The target is an XRE family transcriptional regulator from Eubacteriales.

Target sequence: MKIGKKIAEARKKKNLTQEQLAELMAVTRQTVSRWELNLAYPEMEKVVKLASLLKVSCDYLLNDDYESPTDGAESAGGPRNPVTRLLLAAKGRLVRMQFTDEADYDLYNKLCTIVEFDGMWMKVEYTKGKATESRLVPISAITSLKFEKEGK

Starting binder sequence: SSSSSARRRRRLRALMMIAQQLMEEYEEFRAENPEEGENSEELEILEEIFSLFLAFMRALAEMAGGGGSGERERRRRERRRERRRRRRRQ

All structures and binding effects described here are inferred by computation, and none has been observed in an experiment.

## Position 53

What does F53Y, which adds a hydroxyl to a ring in the binder's second helix, do to the design? The mutant ranks higher and becomes the parent sequence, the best design so far and the base for further changes. Like the phenylalanine, Y53 lies against the target's hydrophobic V83, L86, L87 and I139. The binder shifts, and its M16 leaves target P82. No hydrogen bond to the target appears for the hydroxyl, so the contacts leave the gain unexplained.

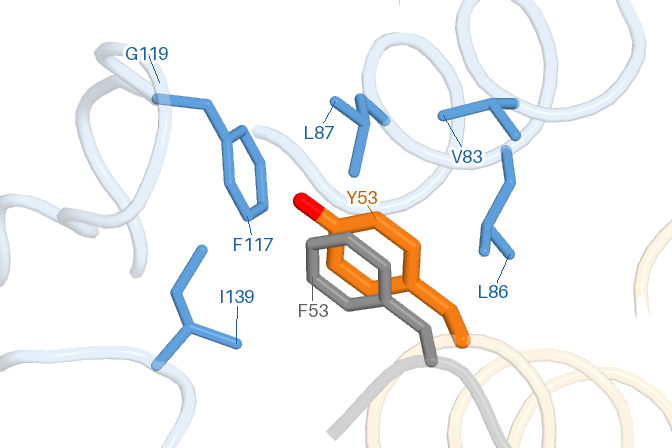
F53Y beside target V83, L86, L87 and I139, with the old side chain in gray, the new one in orange and the target's residues in blue. In every panel, a dashed line is a polar contact in that particular model; the description keeps to bonds found in a majority of the models.

## Positions 26 and 61

How does the binder respond to Y26E/A61P, one change in each of its first two helices? It ranks far lower, and the pair is dropped. Y26 had a hydrogen bond to target R93, while A61 only grazed target M120 and S140. The mutant cannot be placed on the target with confidence. Proline lacks the backbone NH that a helix needs and may disrupt the second helix, although losing the tyrosine could also matter.

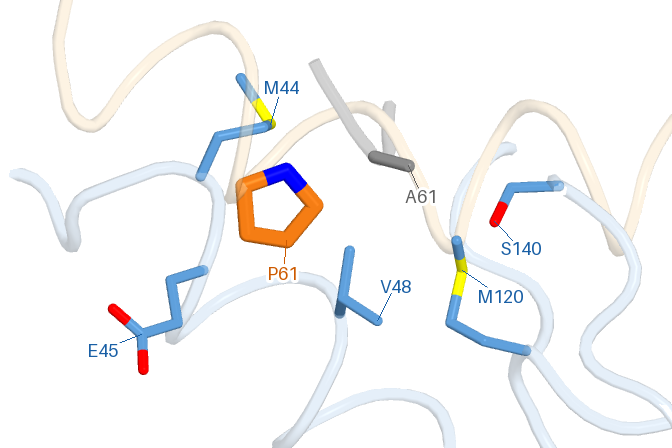
A61P near target M44, M120 and S140, with the mutant overlaid on the earlier design's pose.

## Positions 43 and 57

What if two hydrophobic side chains in the second helix turn polar, as in L43R/M57H? This mutant ranks higher, and both changes enter the parent sequence. R43 keeps the leucine's contact with target K149 and also reaches F147. H57 keeps the methionine's contacts with target M120 and I139, adds E43 and M44, and hydrogen-bonds to the M44 backbone.

As the binder shifts, its R9 forms a salt bridge with target D64, while its Y26 loses the bond to target R93. Both new residues can combine packing with polar interactions, which may suit these mixed surfaces, but their effects cannot be separated.

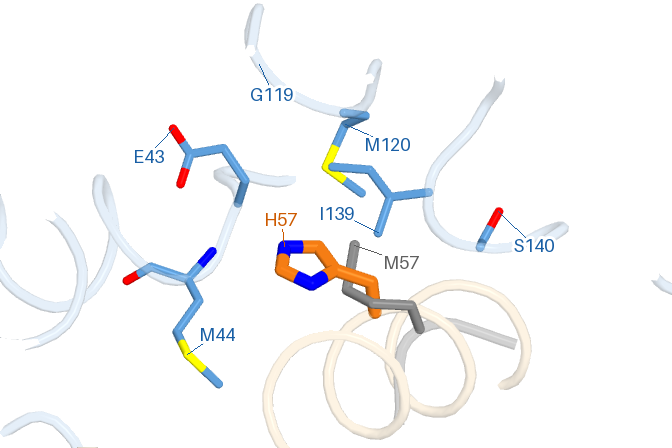
M57H among target E43, M44, M120 and I139.

## Position 38

Can isoleucine stand in for a glutamate in the binder's loop, through E38I? The design ranks far lower, so E38 stays. The glutamate formed a salt bridge with target R93. Isoleucine still touches that arginine but offers nothing to its positive charge, which suggests that the charge pairing matters more than contact alone.

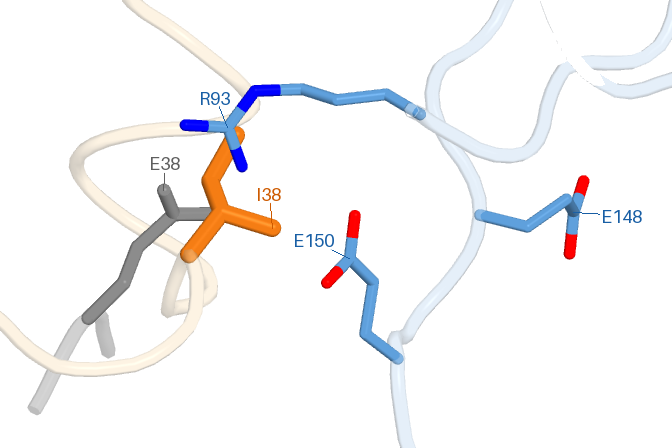
E38I with target R93, E148 and E150.

## Position 64

What comes of A64Y, a much larger side chain late in the second helix? The ranking is about level, and the alanine is kept. A64 rested against target Y41, and the tyrosine touches both Y41 and A40. Meanwhile binder F56 loses target L62. There seems to be room for a ring here, but little reward for it.

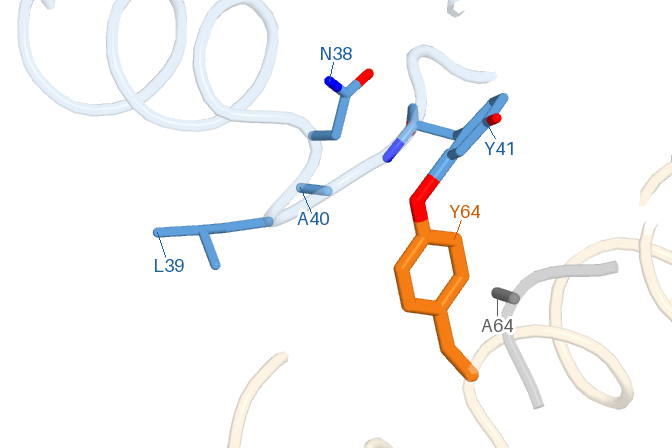
A64Y next to target A40 and Y41.

## Positions 37 and 47

How does G37E/E47D fare, with an acid added to the loop and another shortened in the second helix? It ranks lower and is set aside. Neither glycine nor glutamate at 37 has a lasting contact with the target. E47 lay along target K146 and F147 and hydrogen-bonded to the F147 backbone. Aspartate keeps that bond and the K146 contact but no longer packs against F147, and the binder shifts. The shorter reach may be costly, as may the loss of a flexible loop glycine.

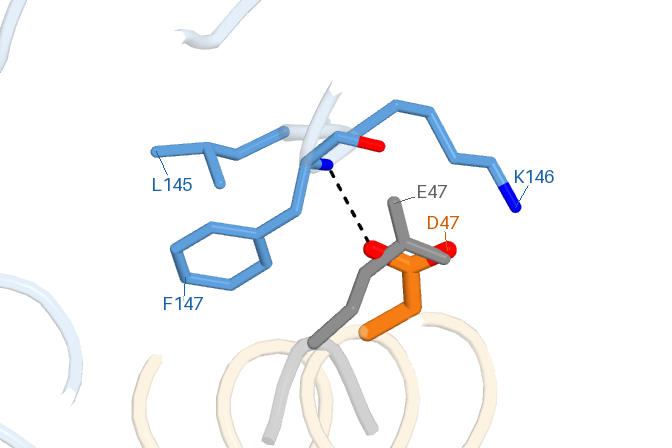
E47D beside target L145, K146 and F147.

## Position 49

Does the second helix accept a positive charge through I49R? The mutant ranks lower, and the parent sequence stands. I49 touched target L86, whereas the arginine gives up that contact and sits near target R93. Repulsion between the like charges is a plausible cause. The binder also moves, and its first helix loses contacts with target D59, P82 and R85.

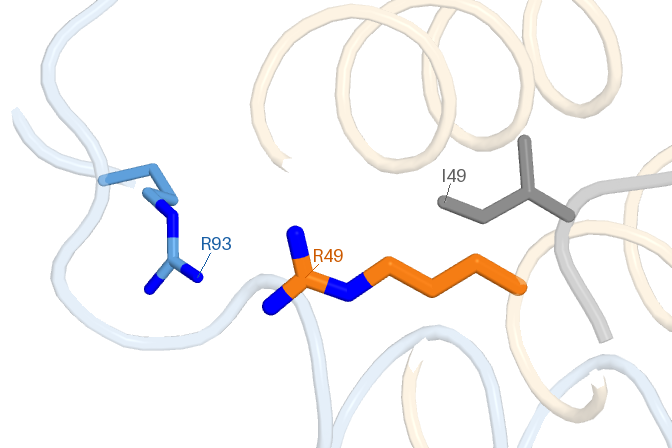
I49R near target R93, with the old binder superimposed on the new pose.

## Position 84

Does R84K, an exchange of basic residues in the third helix, make a difference? The design ranks about the same, and the change is not adopted. Neither side chain engages the target consistently, and the charge is preserved, so an even result is understandable. Binder F56 loses target L62 at no evident cost.

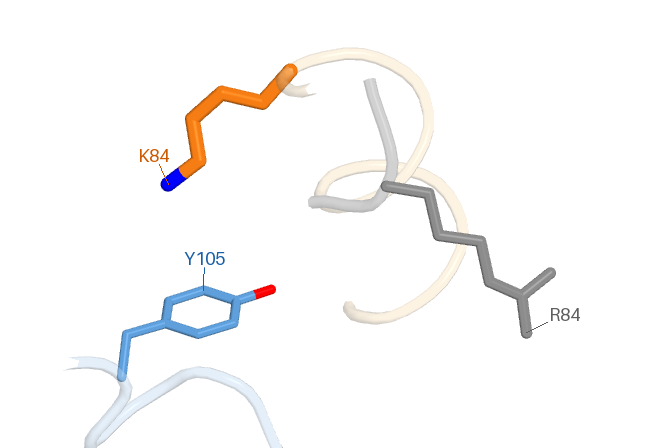
R84K and target Y105, with the old binder superimposed on the new pose.

## Positions 57 and 58

What happens with H57F/R58K, which keeps a ring and a positive charge side by side in the second helix? This mutant ranks far lower and is discarded. F57 still meets target M120 and I139, but loses the histidine's contacts with E43 and M44, including the backbone hydrogen bond. R58 lay against target S140 and T143 and bonded to the I142 backbone, while lysine holds no stable contact.

Phenylalanine has no polar ring atoms, and lysine lacks arginine's broad, flat hydrogen-bonding group. Either difference could account for the fall and the accompanying shift of the binder.

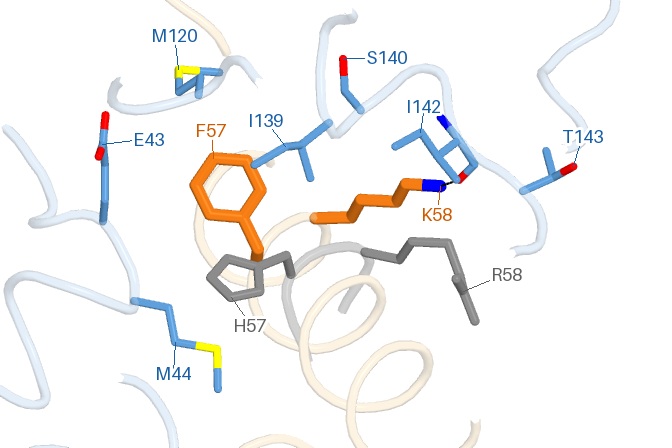
H57F/R58K with target E43, M44, M120, I139, S140, I142 and T143.

## Positions 24 and 47

Where does E24D/E47T leave the design, with two helical glutamates replaced by shorter residues? It ranks far lower, and both glutamates remain. D24 trades a contact with target P82 for a salt bridge to target R85. T47 preserves the hydrogen bond to the target's F147 backbone but loses the packing against K146 and F147. The binder shifts, and its M16 leaves target V47 and V48. Whichever change is responsible, a new salt bridge does not guarantee a better design.

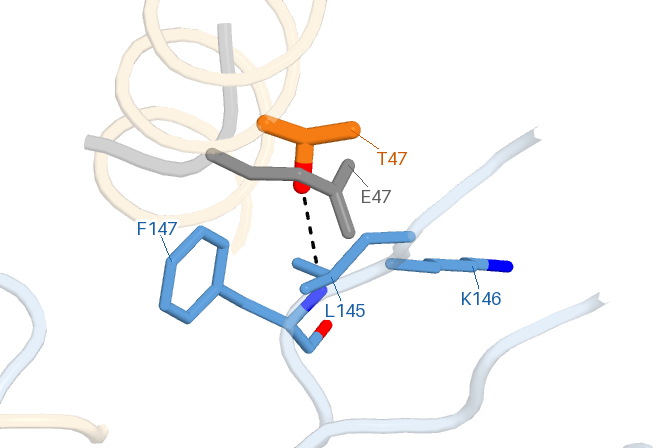
E47T alongside target L145, K146 and F147.

## Positions 47 and 52

How do two new rings in the second helix, E47H/L52F, affect the design? It ranks lower, so neither is carried forward. H47 hydrogen-bonds to the backbone of target L145 in place of F147, and loses the glutamate's packing against K146 and F147. L52 only brushed target M44, and F52 finds no regular partner. With the binder displaced, its R9 also loses the salt bridge to target D64. These losses probably outweigh the new contacts, though neither change can be singled out.

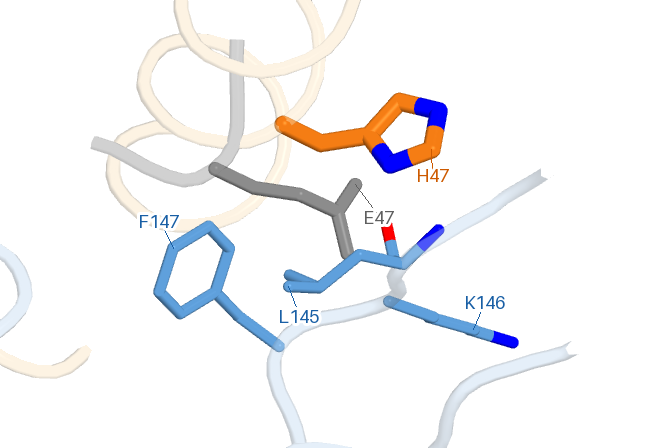
E47H close to target L145, K146 and F147.

## Positions 50 and 54

What is the effect of F50Y/L54T, which brings two hydroxyls into the second helix? The mutant ranks far lower, leaving the parent sequence as it is. F50 nestled among target L86, A90, F117, L145 and F147, and L54 covered target I142 and L145. The binder now adopts a different pose in which neither new residue stays in touch with the target. Burying a hydroxyl without a partner is costly, so this hydrophobic patch may disfavor either change or both.

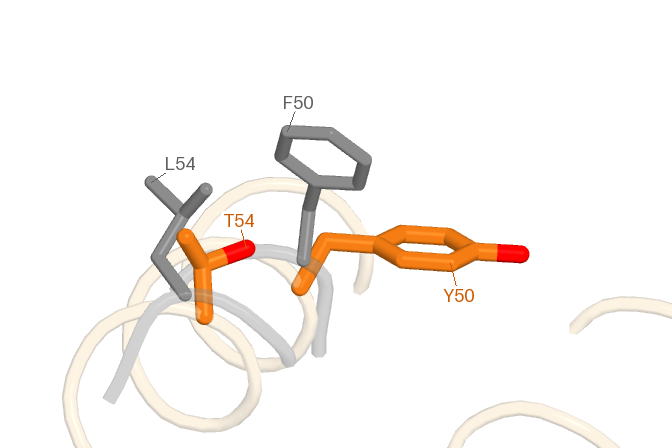
F50Y/L54T, with the old binder superimposed on the new pose and no target residue near enough to draw.

## Position 54

Can lysine's long carbon chain take over from leucine in L54K? The result ranks far lower, and L54 is retained. Where the leucine sat against target I142 and L145, there is now no reliable placement of the binder at all. Lysine would bring a charge onto a nonpolar surface. Together with the threonine mutant, this suggests that position 54 needs a hydrophobic side chain.

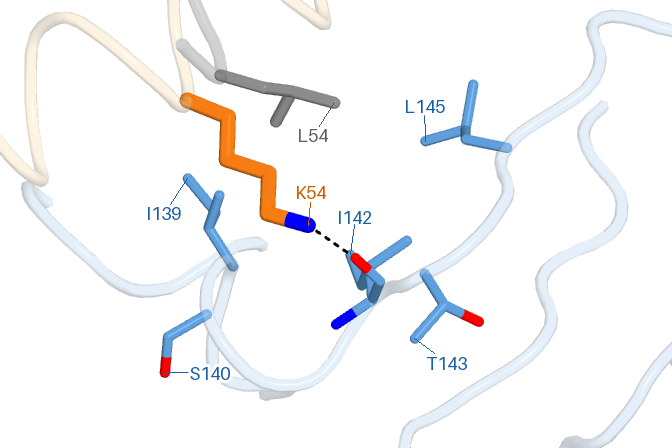
L54K with target I139, I142, T143 and L145.

## Position 46

What does a larger hydrophobic residue in the second helix, L46F, bring? The mutant ranks roughly even with the parent sequence and is not taken up. The ring keeps the leucine's contacts with target A89, R93 and F147 and adds L86 and A90. However, neighboring binder E47 loses its contact with target K146 and its bond to the F147 backbone. The gains and losses may simply cancel.

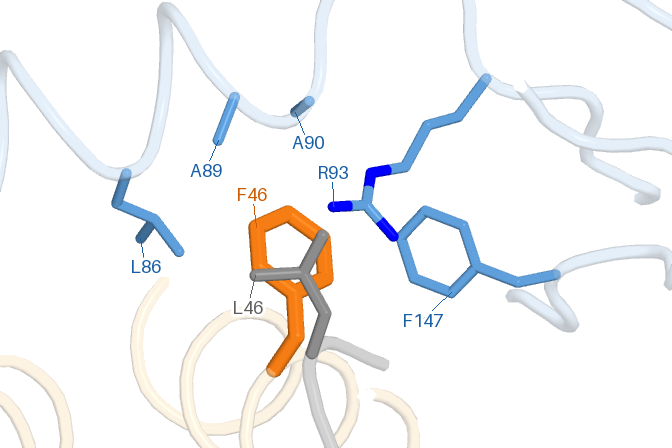
L46F among target L86, A89, A90, R93 and F147.

## Positions 49 and 86

What follows from I49A/R86G, which trims side chains in the second and third helices? The design ranks higher, and the pair joins the parent sequence. A49 still touches target L86, as the isoleucine did, while binder position 86 has no persistent target contact before or after. Elsewhere, binder Y26 regains its hydrogen bond to target R93, and binder L46 now meets target L86, although binder Y53 leaves it. A small, uncharged residue at 49 may let its neighbors settle better, but the glycine could also contribute.

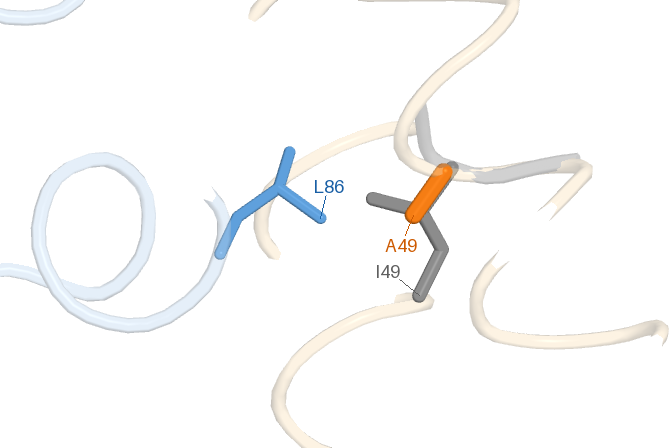
I49A next to target L86.

## Position 47

How does E47T behave as a single change to this parent sequence? It ranks far lower, and the glutamate stays. Threonine again keeps the hydrogen bond to the target's F147 backbone while losing the packing against K146 and F147. This time the fall can be assigned to one change, and keeping the bond is evidently not enough. Aspartate, histidine and threonine all fail to pack against F147, which points to the value of glutamate's long, flexible side chain.

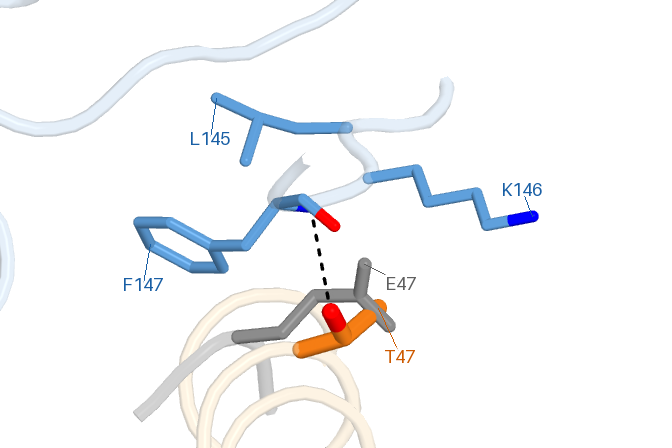
E47T against target L145, K146 and F147.

## Positions 37 and 82

What about G37Y/E82M, which alters the loop and the third helix? This mutant ranks far lower and is not kept. Neither position makes a sustained contact with the target, with either the old or the new residue, yet the binder takes up a different pose. Direct contacts offer no explanation, and the cause may lie in the binder's own shape.

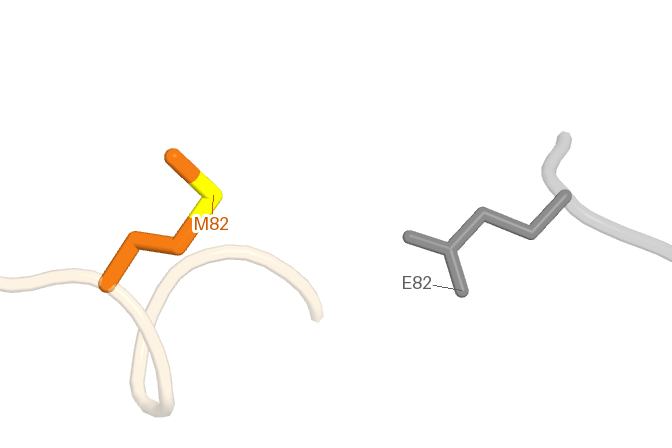
E82M, with the old binder superimposed on the new pose and no target residue within drawing range.

## Position 37

And what does G37Y do by itself? It too ranks far lower, so the glycine remains. The pose is again different, although residue 37 still has no consistent target contact. The tyrosine is thus sufficient for a large fall without E82M. Glycine allows backbone angles that other residues resist, and the loop may need them to position the helices or nearby binder E38. That would also fit the lower rank of the mutant containing G37E.

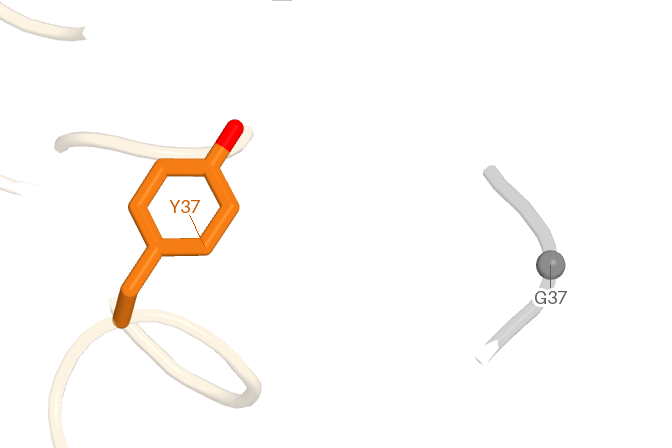
G37Y, with the old binder superimposed on the new pose and no target residue close enough to show.

## What the predictions favor

The best design carries L43R/I49A/F53Y/M57H/R86G. It ranks far higher than the starting binder, and its interface is predicted with confidence.

Final binder sequence: SSSSSARRRRRLRALMMIAQQLMEEYEEFRAENPEEGENSEEREILEEAFSLYLAFHRALAEMAGGGGSGERERRRRERRRERRRGRRRQ

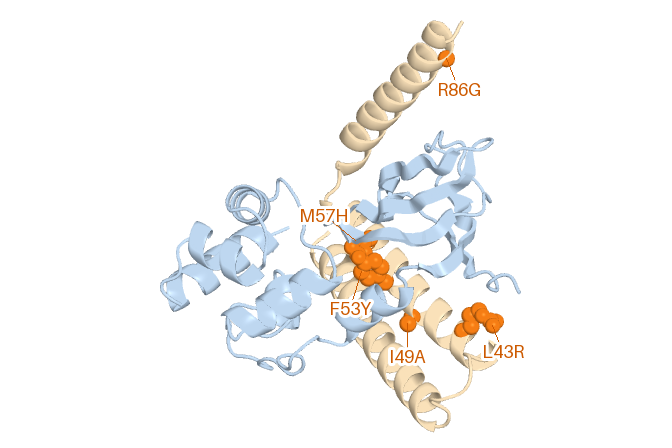
The final complex, with the target in pale blue, the binder in pale orange and the side chains that differ from the start as orange spheres.

The predictions favor a hydrophobic center on the binder's second helix. F50 sits among target L86, A90, I114, F117, M122, L145 and F147, and L54 covers target I142 and L145. Tyrosine is preferred to phenylalanine at 53, against target M44, V83, L87 and I139. Position 46 accepts leucine or phenylalanine, and a small, neutral residue appears sufficient at 49.

Around this center, the favored side chains are polar ones that can also pack. E47 lies along target K146 and F147, R43 meets target F147 and K149, and R58 bonds to the target's I142 backbone. H57 touches target E43, M120 and I139, although its bond to M44 is absent from the final model. The evidence for 43, 57 and 58 comes only from paired changes.

Complementary charges complete the modelled interface. Binder E38 pairs with target R93, which also receives a hydrogen bond from binder Y26. Binder R9, R13, E27 and R72 form salt bridges with target D64, D59, R85 and E102, respectively, though none of these was varied.

The predictions argue against removing the acid at 38, shortening E47, placing a charge at 54 or putting arginine at 49, near target R93. Paired changes also suggest caution with hydroxyls at 50 and 54 and with proline in the second helix. Extra bulk at 46 or 64 brings no predicted gain, and the loop is best left with glycine at 37, even though that residue has no lasting contact with the target.